The target is proteasome assembly chaperone 4 from Hymenoptera.

Target sequence: MDRTMAEPKNIDPELVTCSFKCHNILTIVGDIKISCQMIKMKDSYYIWVGDIVDSVMNDLSLALISDYEKVPISTKLMGSAIDSTSINMAARLATKLGKPVYISFNIKADKLSIPAIEKKLSQEISNSLALLEK

Starting binder: DDDDDDDDDDDEASRRLREELIAAFERRLSAGFPKIYKSIKKKIEKMSPRRLRRMSVFAKELAADDN

Computed backbone of the complex, before any changes:
């Protein structure tokens, strides 16, 4: 039967210490409970935003800071081109943090809710990433 | 679909990139965020080589070590 006892088959994370400079937060915008999971990388940040119950990664956008342009350059790396939320968030956060930002936005919300979600999350993420800089 | 696969059909470069991407995500996400890792791993396993190449910059950032 067998020795792969790890039926879960996963590392035992035991709430992993953030040895890779990562951090998570849980927040609520309107009635929507949102999980943000963030990793500081060598020259950039990775930020996953999603539903705590359904942790999928269906979307990824990148924003870069350039000396040539006043606004960041943003592009979608994975996911639907119609949904611009991660592109917009990445651009705003890259401007605020001064570094490239990768955003994976996986919240399903109506169009009218998105601006409030984006605003609240950008504030929370900026605050949390300041902690990762220590 | 895998039409791009004609010349990119899981050749060695694509296999290495897929392995690198999975390893990078595993290193950064599997211990702390295992469900996110499982989700992206499944997508990477099915990604066309063209999509893998779009992700390659991100893979290098995820794998980077600042020793």
């Amino acid at each position: 039967m067998d020795r792969t006892m790890a039926e879960p088959k996963n590392i035992d994370p035991e709430l992993v210490t953030c040895s890779f400079k990562c951090h998570n937060i849980l927040t609520i915008v309107g009635d929507i409970k949102i999980s943000c999971q963030m990793i500081k990388m060598k020259d950039s940040y990775y930020i996953w935003v999603g539903d705590i119950v359904d942790s999928v990664m269906n979307d990824l956008s990148l924003a870069l800071i350039s000396d040539y342009e006043k606004v960041p350059i943003s592009t979608k790396l994975m996911g639907s081109a119609i949904d611009s939320t991660s592109i917009n968030m990445a651009a705003r956060l890259a401007t605020k943090l001064g570094k490239p930002v990768y955003i994976s936005f996986n919240i399903k919300a109506d169009k009218l809710s998105i601006p409030a979600i984006e605003k609240k999350l950008s504030q929370e993420i900026s605050n949390s990433l300041a902690l990762l800089e220590k | 679909d895998d039409d791009d696969d004609d010349d990119d059909d899981d050749d060695e470069a694509s296999r290495r990139l897929r392995e690198e991407l999975i390893a990078a995500f595993e290193r950064r996400l599997s211990a702390g965020f295992p469900k996110i890792y499982k989700s992206i791993k499944k997508k990477i396993e099915k990604m066309s080589p063209r999509r893998l190449r779009r992700m390659s910059v991100f893979a290098k950032e995820l794998a980077a070590d600042d020793n």

Every structure and every effect on binding described here is a computed prediction, plausible but not measured.

The first mutant has histidine in place of the binder's Phe58, which rests on helix 3 against the target's Met41, Tyr46, Leu60 and Tyr102. It underperforms in silico and finds no reliable binding position. A smaller, more polar ring is probably a poor match for this hydrophobic patch.

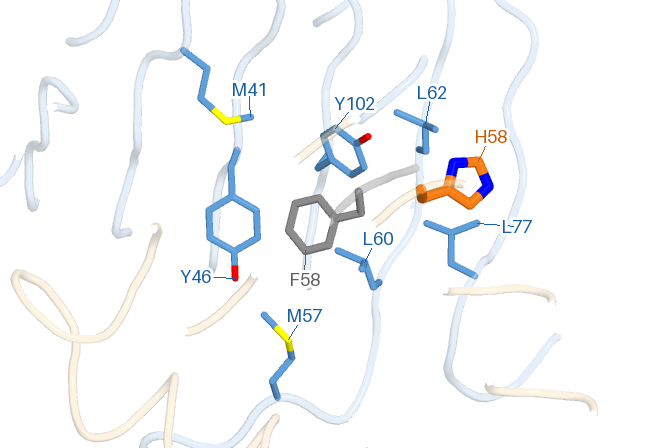
Histidine in place of Phe58 near the target's Met41, Tyr46, Leu60 and Tyr102, with the old side chain gray, the new one orange and target residues blue. Dashes in these pictures mark polar contacts in a single prediction; the discussion ignores those that don't recur across predictions.

Next comes glutamate in place of Ile36, a helix 2 residue lying against the target's Trp48 and Met57. The change is predicted to be strongly deleterious, and the binder's placement becomes uncertain. Burying a carboxylate between these nonpolar side chains would cost it water with little in return.

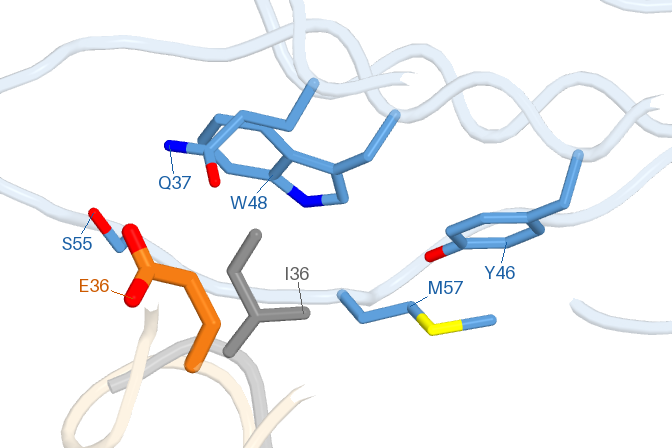
Glutamate in place of Ile36, overlaid on the earlier pose, with the target's Trp48 and Met57.

On helix 3, glutamate goes in place of Met55, which contacts the target's Leu60. The modelled interface deteriorates sharply, leaving no well-defined complex. The likely cause is again a charge on a greasy surface.

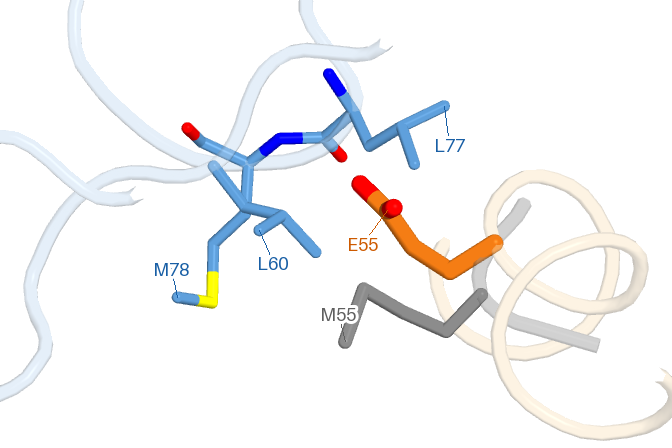
Glutamate in place of Met55, overlaid on the earlier pose, with the target's Leu60, Leu77 and Met78.

Another mutant pairs asparagine in place of Lys43 with phenylalanine in place of Arg54. The lysine touches the target's Met57 and hydrogen-bonds to its Asn58, while the arginine bonds to the backbone of its Lys76. By the model, this mutant is less likely to bind, and its docking is uncertain. Asparagine may be too short and phenylalanine cannot donate a hydrogen bond, so either could be responsible.

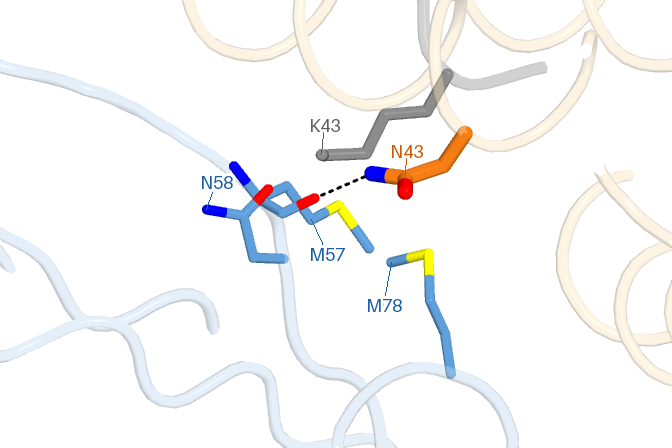
Asparagine in place of Lys43, with the target's Met57, Asn58 and Met78.

Now arginine goes in place of Phe25, alanine in place of Lys38 and valine in place of Ile40. Phe25 and Ile40 both meet the target's Met57, Ile40 also reaches its Met78, and Lys38 has no regular partner. The mutant underperforms badly in silico, with no dependable pose. Lost hydrophobic cover over the methionines is a plausible reason, though the changes cannot be separated.

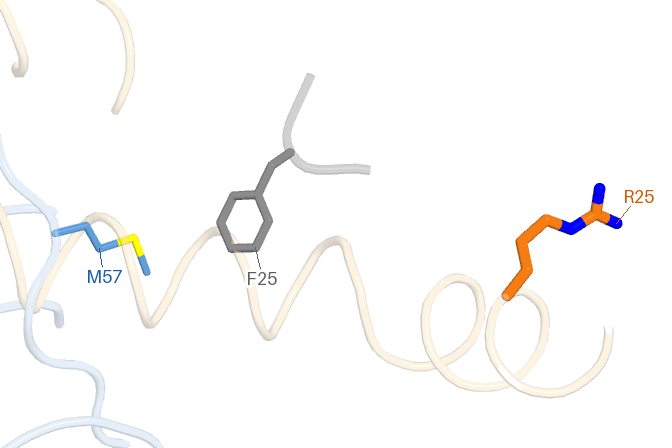
Arginine in place of Phe25, overlaid on the earlier pose, with the target's Met57.

On helix 1, tyrosine goes in place of Glu20, which makes no consistent contact with the target. This is predicted to be beneficial, and the mutant replaces the starting binder as the current lead. The tyrosine also stays clear of the target, though the binder's Met55 now reaches the target's Met78. Any effect is presumably indirect.

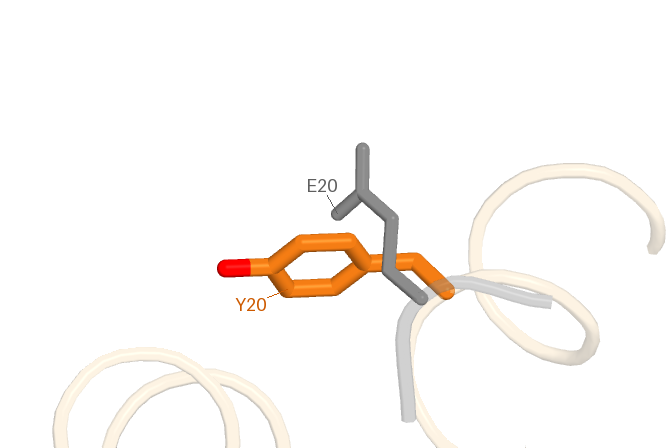
Tyrosine in place of Glu20, with no target residue close enough to draw.

The next mutant has glutamine in place of Arg27 and asparagine in place of both Asp65 and Asp66. In the current lead, Arg27 has no steady partner, Asp65 grazes the target's Lys42, and Asp66 grazes its Ser19 and Phe20. The mutant underperforms in silico. The binder's Asn65 only brushes the target's Phe20 and Lys42, and the other new residues make no lasting contact. Removing negative charge near Lys42 may matter, but such faint contacts explain little.

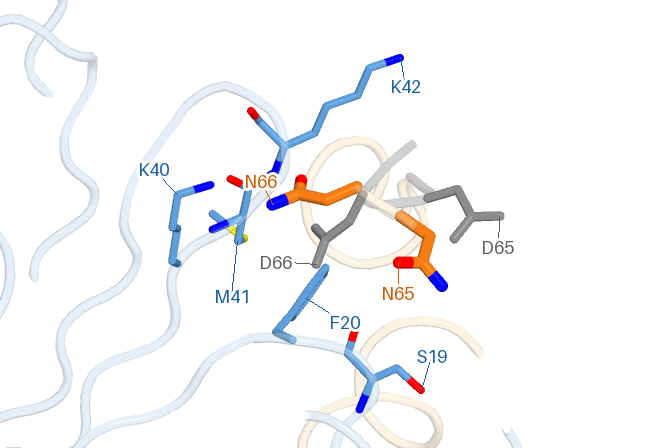
Asparagine in place of Asp65 and Asp66, with the target's Ser19, Phe20 and Lys42.

Then come methionine in place of Phe33, leucine in place of Ile40 and isoleucine in place of Val57. From its loop, Phe33 touches the target's Cys22, Gln37 and Ile39. Ile40 covers the target's Met57 and Met78, and Val57 skims its Leu62, Leu77 and Tyr102. The modelled interface improves, and the current lead takes on all three changes. Met33 keeps the target's Gln37 and Ile39 and trades Cys22 for Met38 and Tyr46. Leu40 retains both methionines, and Ile57 settles against the target's Tyr102. A closer hydrophobic fit seems likely, though no single change can be credited.

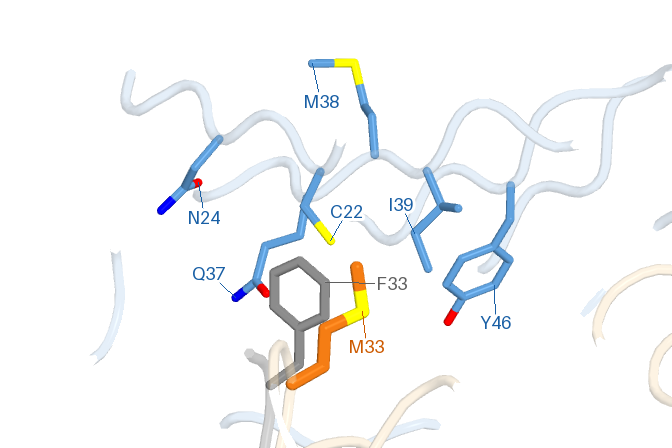
Methionine in place of Phe33, with the target's Cys22, Gln37, Met38, Ile39 and Tyr46.

A further mutant has histidine in place of Lys35, tryptophan in place of Ile57 and phenylalanine in place of Glu61. Lys35 touches the target's Ser55, and Ile57 its Tyr102. Glu61 lies against the target's Met41 and Tyr102 and hydrogen-bonds to its Ser44 and Asp43 backbone. The combination is predicted to be highly deleterious, and no convincing complex forms. The large rings may crowd Tyr102, and phenylalanine cannot make the glutamate's hydrogen bonds.

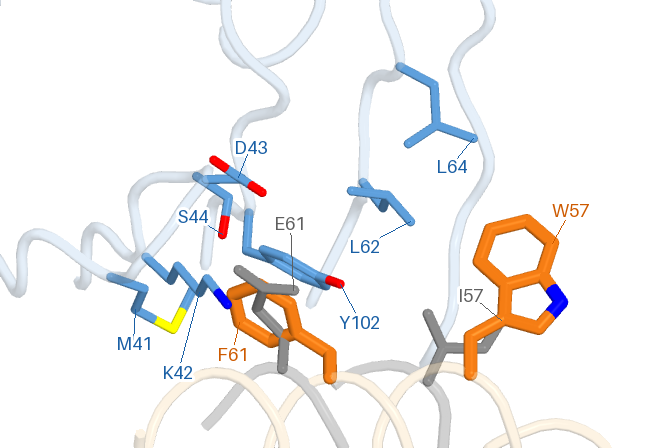
Phenylalanine in place of Glu61 and tryptophan in place of Ile57, overlaid on the earlier pose, with the target's Met41, Asp43, Ser44 and Tyr102.

Next, tyrosine goes in place of Gly32, tryptophan in place of Ser39 and glutamine in place of Arg54. Gly32 sits just within reach of the target's Gln37. Ser39 touches the target's Val56 and bonds to its Met57 backbone, and Arg54 bonds to its Thr75 and Lys76 backbone. The model finds this mutant much less likely to bind. Tyr32 gains the target's Cys22, Ile39 and a bond to the His23 backbone, and Trp39 reaches its Met78. However, the hydrogen bonds from binder positions 39 and 54 disappear, as does the one from Lys43 to the target's Asn58. Extra bulk apparently does not make up for them.

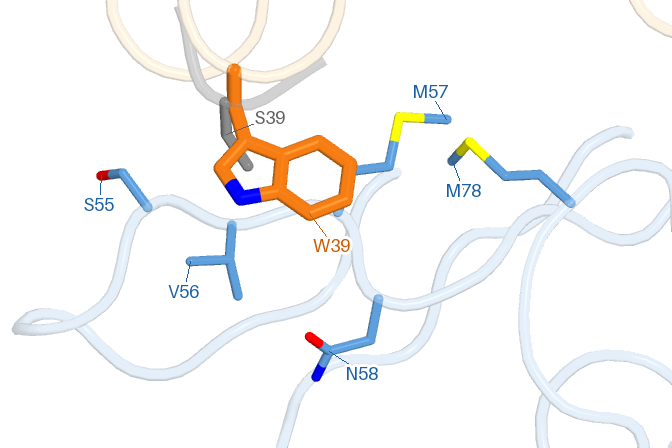
Tryptophan in place of Ser39, with the target's Val56, Met57, Asn58 and Met78.

On helix 2, arginine goes in place of Lys43, which leans on the target's Asn58 and hydrogen-bonds to it. The change is predicted to be about neutral and is not carried forward. Arginine keeps the bond and also touches the target's Met78, so one long, basic side chain seems to stand in for the other.

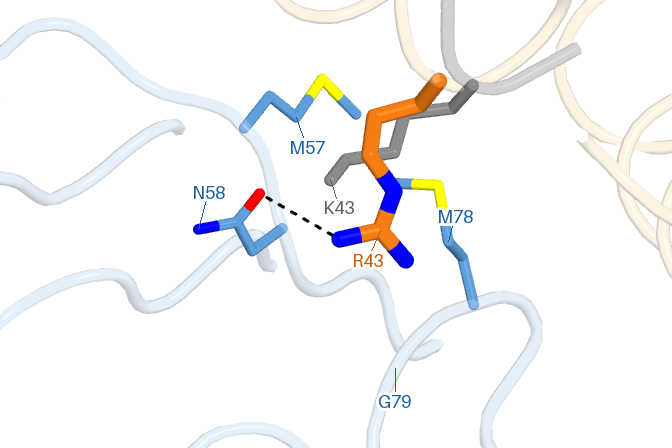
Arginine in place of Lys43, with the target's Asn58 and Met78.

Helix 3 next receives methionine in place of Leu62, which contacts the target's Met41, and leucine in place of Ala63, which has no regular target contact. This mutant outperforms the current lead in silico and succeeds it. Met62 spans the target's Phe20 and Met41, while Leu63 stays off the interface. The binder's Glu61 adds a bond to the target's Ser44 backbone, although Ile57 loses the target's Tyr102. Methionine's longer reach may help, but neither change is tested alone.

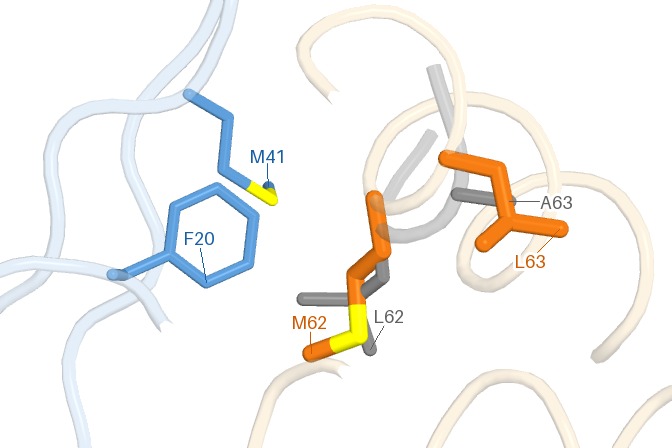
Methionine in place of Leu62 and leucine in place of Ala63, with the target's Phe20 and Met41.

The following mutant has leucine in place of Phe58, still against the target's Met41, Tyr46, Leu60 and Tyr102, and glutamine in place of Ala64, which touches the target's Lys42. The modelled interface deteriorates. Leu58 falls short of the target's Leu60, Gln64 makes no steady contact, and the binder's Glu61 loses its bonds to the target's Asp43 and Ser44 backbone. Together with the histidine result, this suggests that position 58 needs both size and hydrophobicity, although the glutamine may share the blame.

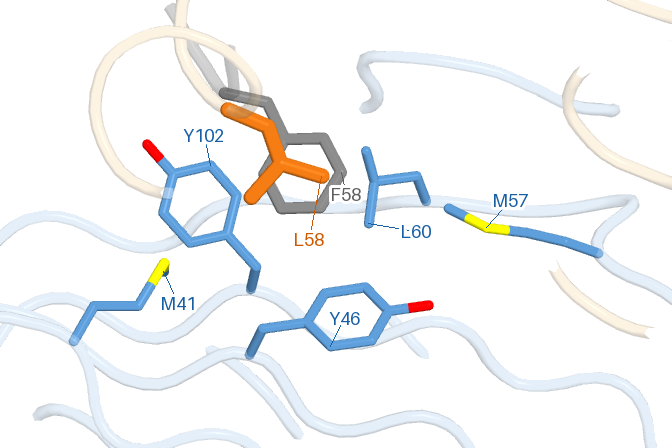
Leucine in place of Phe58, with the target's Met41, Tyr46, Leu60 and Tyr102.

Back on helix 1, leucine goes in place of Arg28, which lies along the target's Phe20. The model predicts a deleterious effect. Leucine keeps Phe20 and adds the target's Ile39 and Tyr46, but the binder's Met33 loses that tyrosine. The contacts offer no clear explanation.

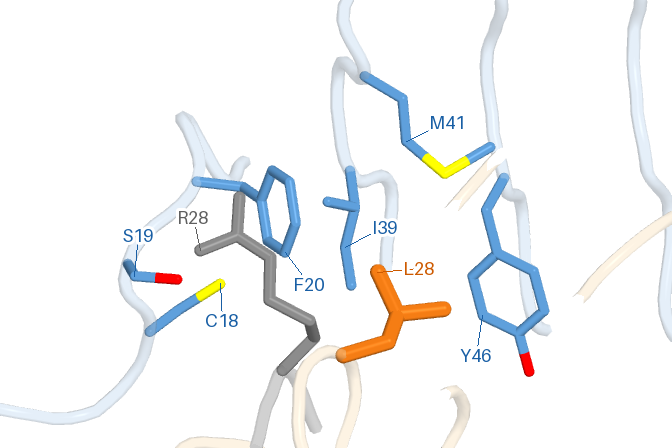
Leucine in place of Arg28, with the target's Phe20, Ile39 and Tyr46.

Tryptophan in place of Arg28 alters the same contact with the target's Phe20. This mutant underperforms by a wide margin in silico. The ring meets the target's Ser19 and Phe20, while the binder's Ile36 loses the target's Ser55 and Glu61 loses its bond to the target's Ser44 backbone. Since both hydrophobic replacements fare worse, the site may prefer arginine's flexible stem and charged tip.

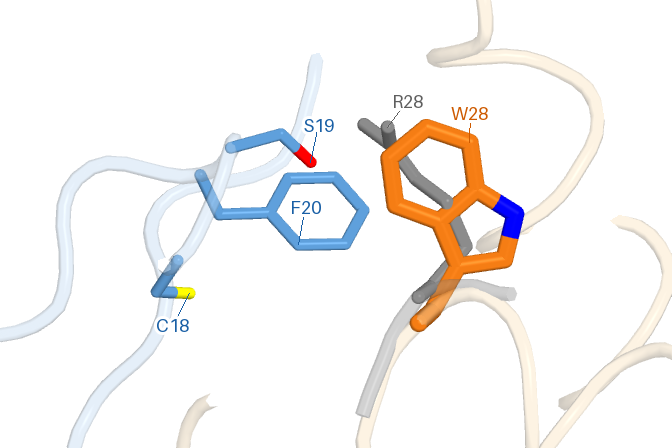
Tryptophan in place of Arg28, with the target's Cys18, Ser19 and Phe20.

Arginine in place of Lys43 returns, now alongside the binder's Met62 and Leu63. Here the lysine bonds to the target's Asn58 and already touches its Met78. The modelled interface improves, and this mutant becomes the current lead. Arginine bonds to both the side chain and the backbone of Asn58, as its branched tip allows. Helix 1 also engages further, with Arg27 on the target's Cys18 and backbone bonds from Arg28 to the target's Phe20 and from Ala31 to its Ser19. Given the earlier neutral result, the benefit seems to depend on the rest of the binder.

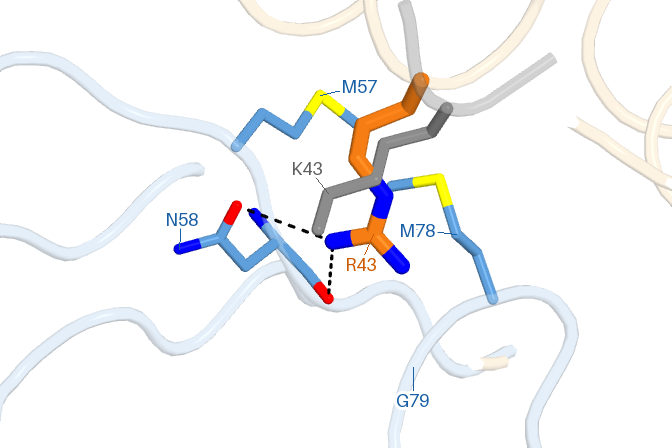
Arginine in place of Lys43, with the target's Met57, Asn58, Met78 and Gly79.

Glutamate then goes in place of Ala64, which rests against the target's Lys42. By the model, binding becomes far less likely. The glutamate ends up near the target's Asp43, and the new helix 1 contacts vanish. Charge repulsion probably contributes, and since glutamine also fails to hold the Lys42 contact, size may matter too.

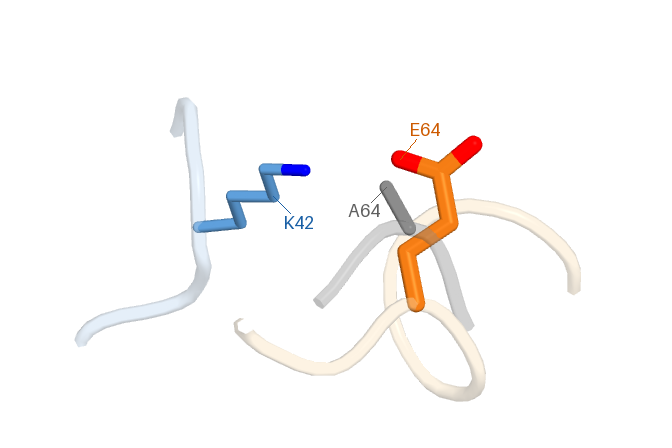
Glutamate in place of Ala64, with the target's Lys42.

The best design is therefore the Arg43 mutant that also carries Tyr20, Met33, Leu40, Ile57, Met62 and Leu63. It far outperforms the starting binder in silico, and its interface is predicted with confidence.

Final binder: DDDDDDDDDDDEASRRLREYLIAAFERRLSAGMPKIYKSLKKRIEKMSPRRLRRMSIFAKEMLADDN

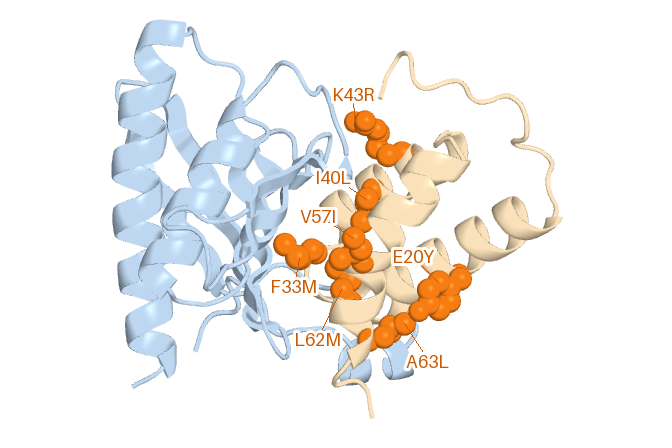
The whole final complex, with the target pale blue, the binder pale orange and side chains that differ from the start as orange spheres.

For this target, the predictions favor a hydrophobic core. That means phenylalanine at binder position 58 against the target's Met41, Tyr46, Leu60 and Tyr102, and nonpolar side chains at 36, 40 and 55 over the target's Trp48, Met57, Leu60 and Met78. Methionines at binder positions 33 and 62 fit the edges, though each arrived with other changes.

Around that core, the model favors hydrogen bonds from the binder's Arg43 to the target's Asn58 and, on evidence from combined changes only, from Ser39 to the target's Met57 backbone, Arg54 to its Thr75 and Lys76, and Glu61 to its Asp43 backbone and Ser44. It also prefers arginine at binder position 28, beside the target's Phe20, and a small residue at 64. The things to avoid are acids at 36, 55 or 64, a smaller or more polar side chain at 58, and bulky hydrophobic residues at 28 or in place of the hydrogen-bonding side chains.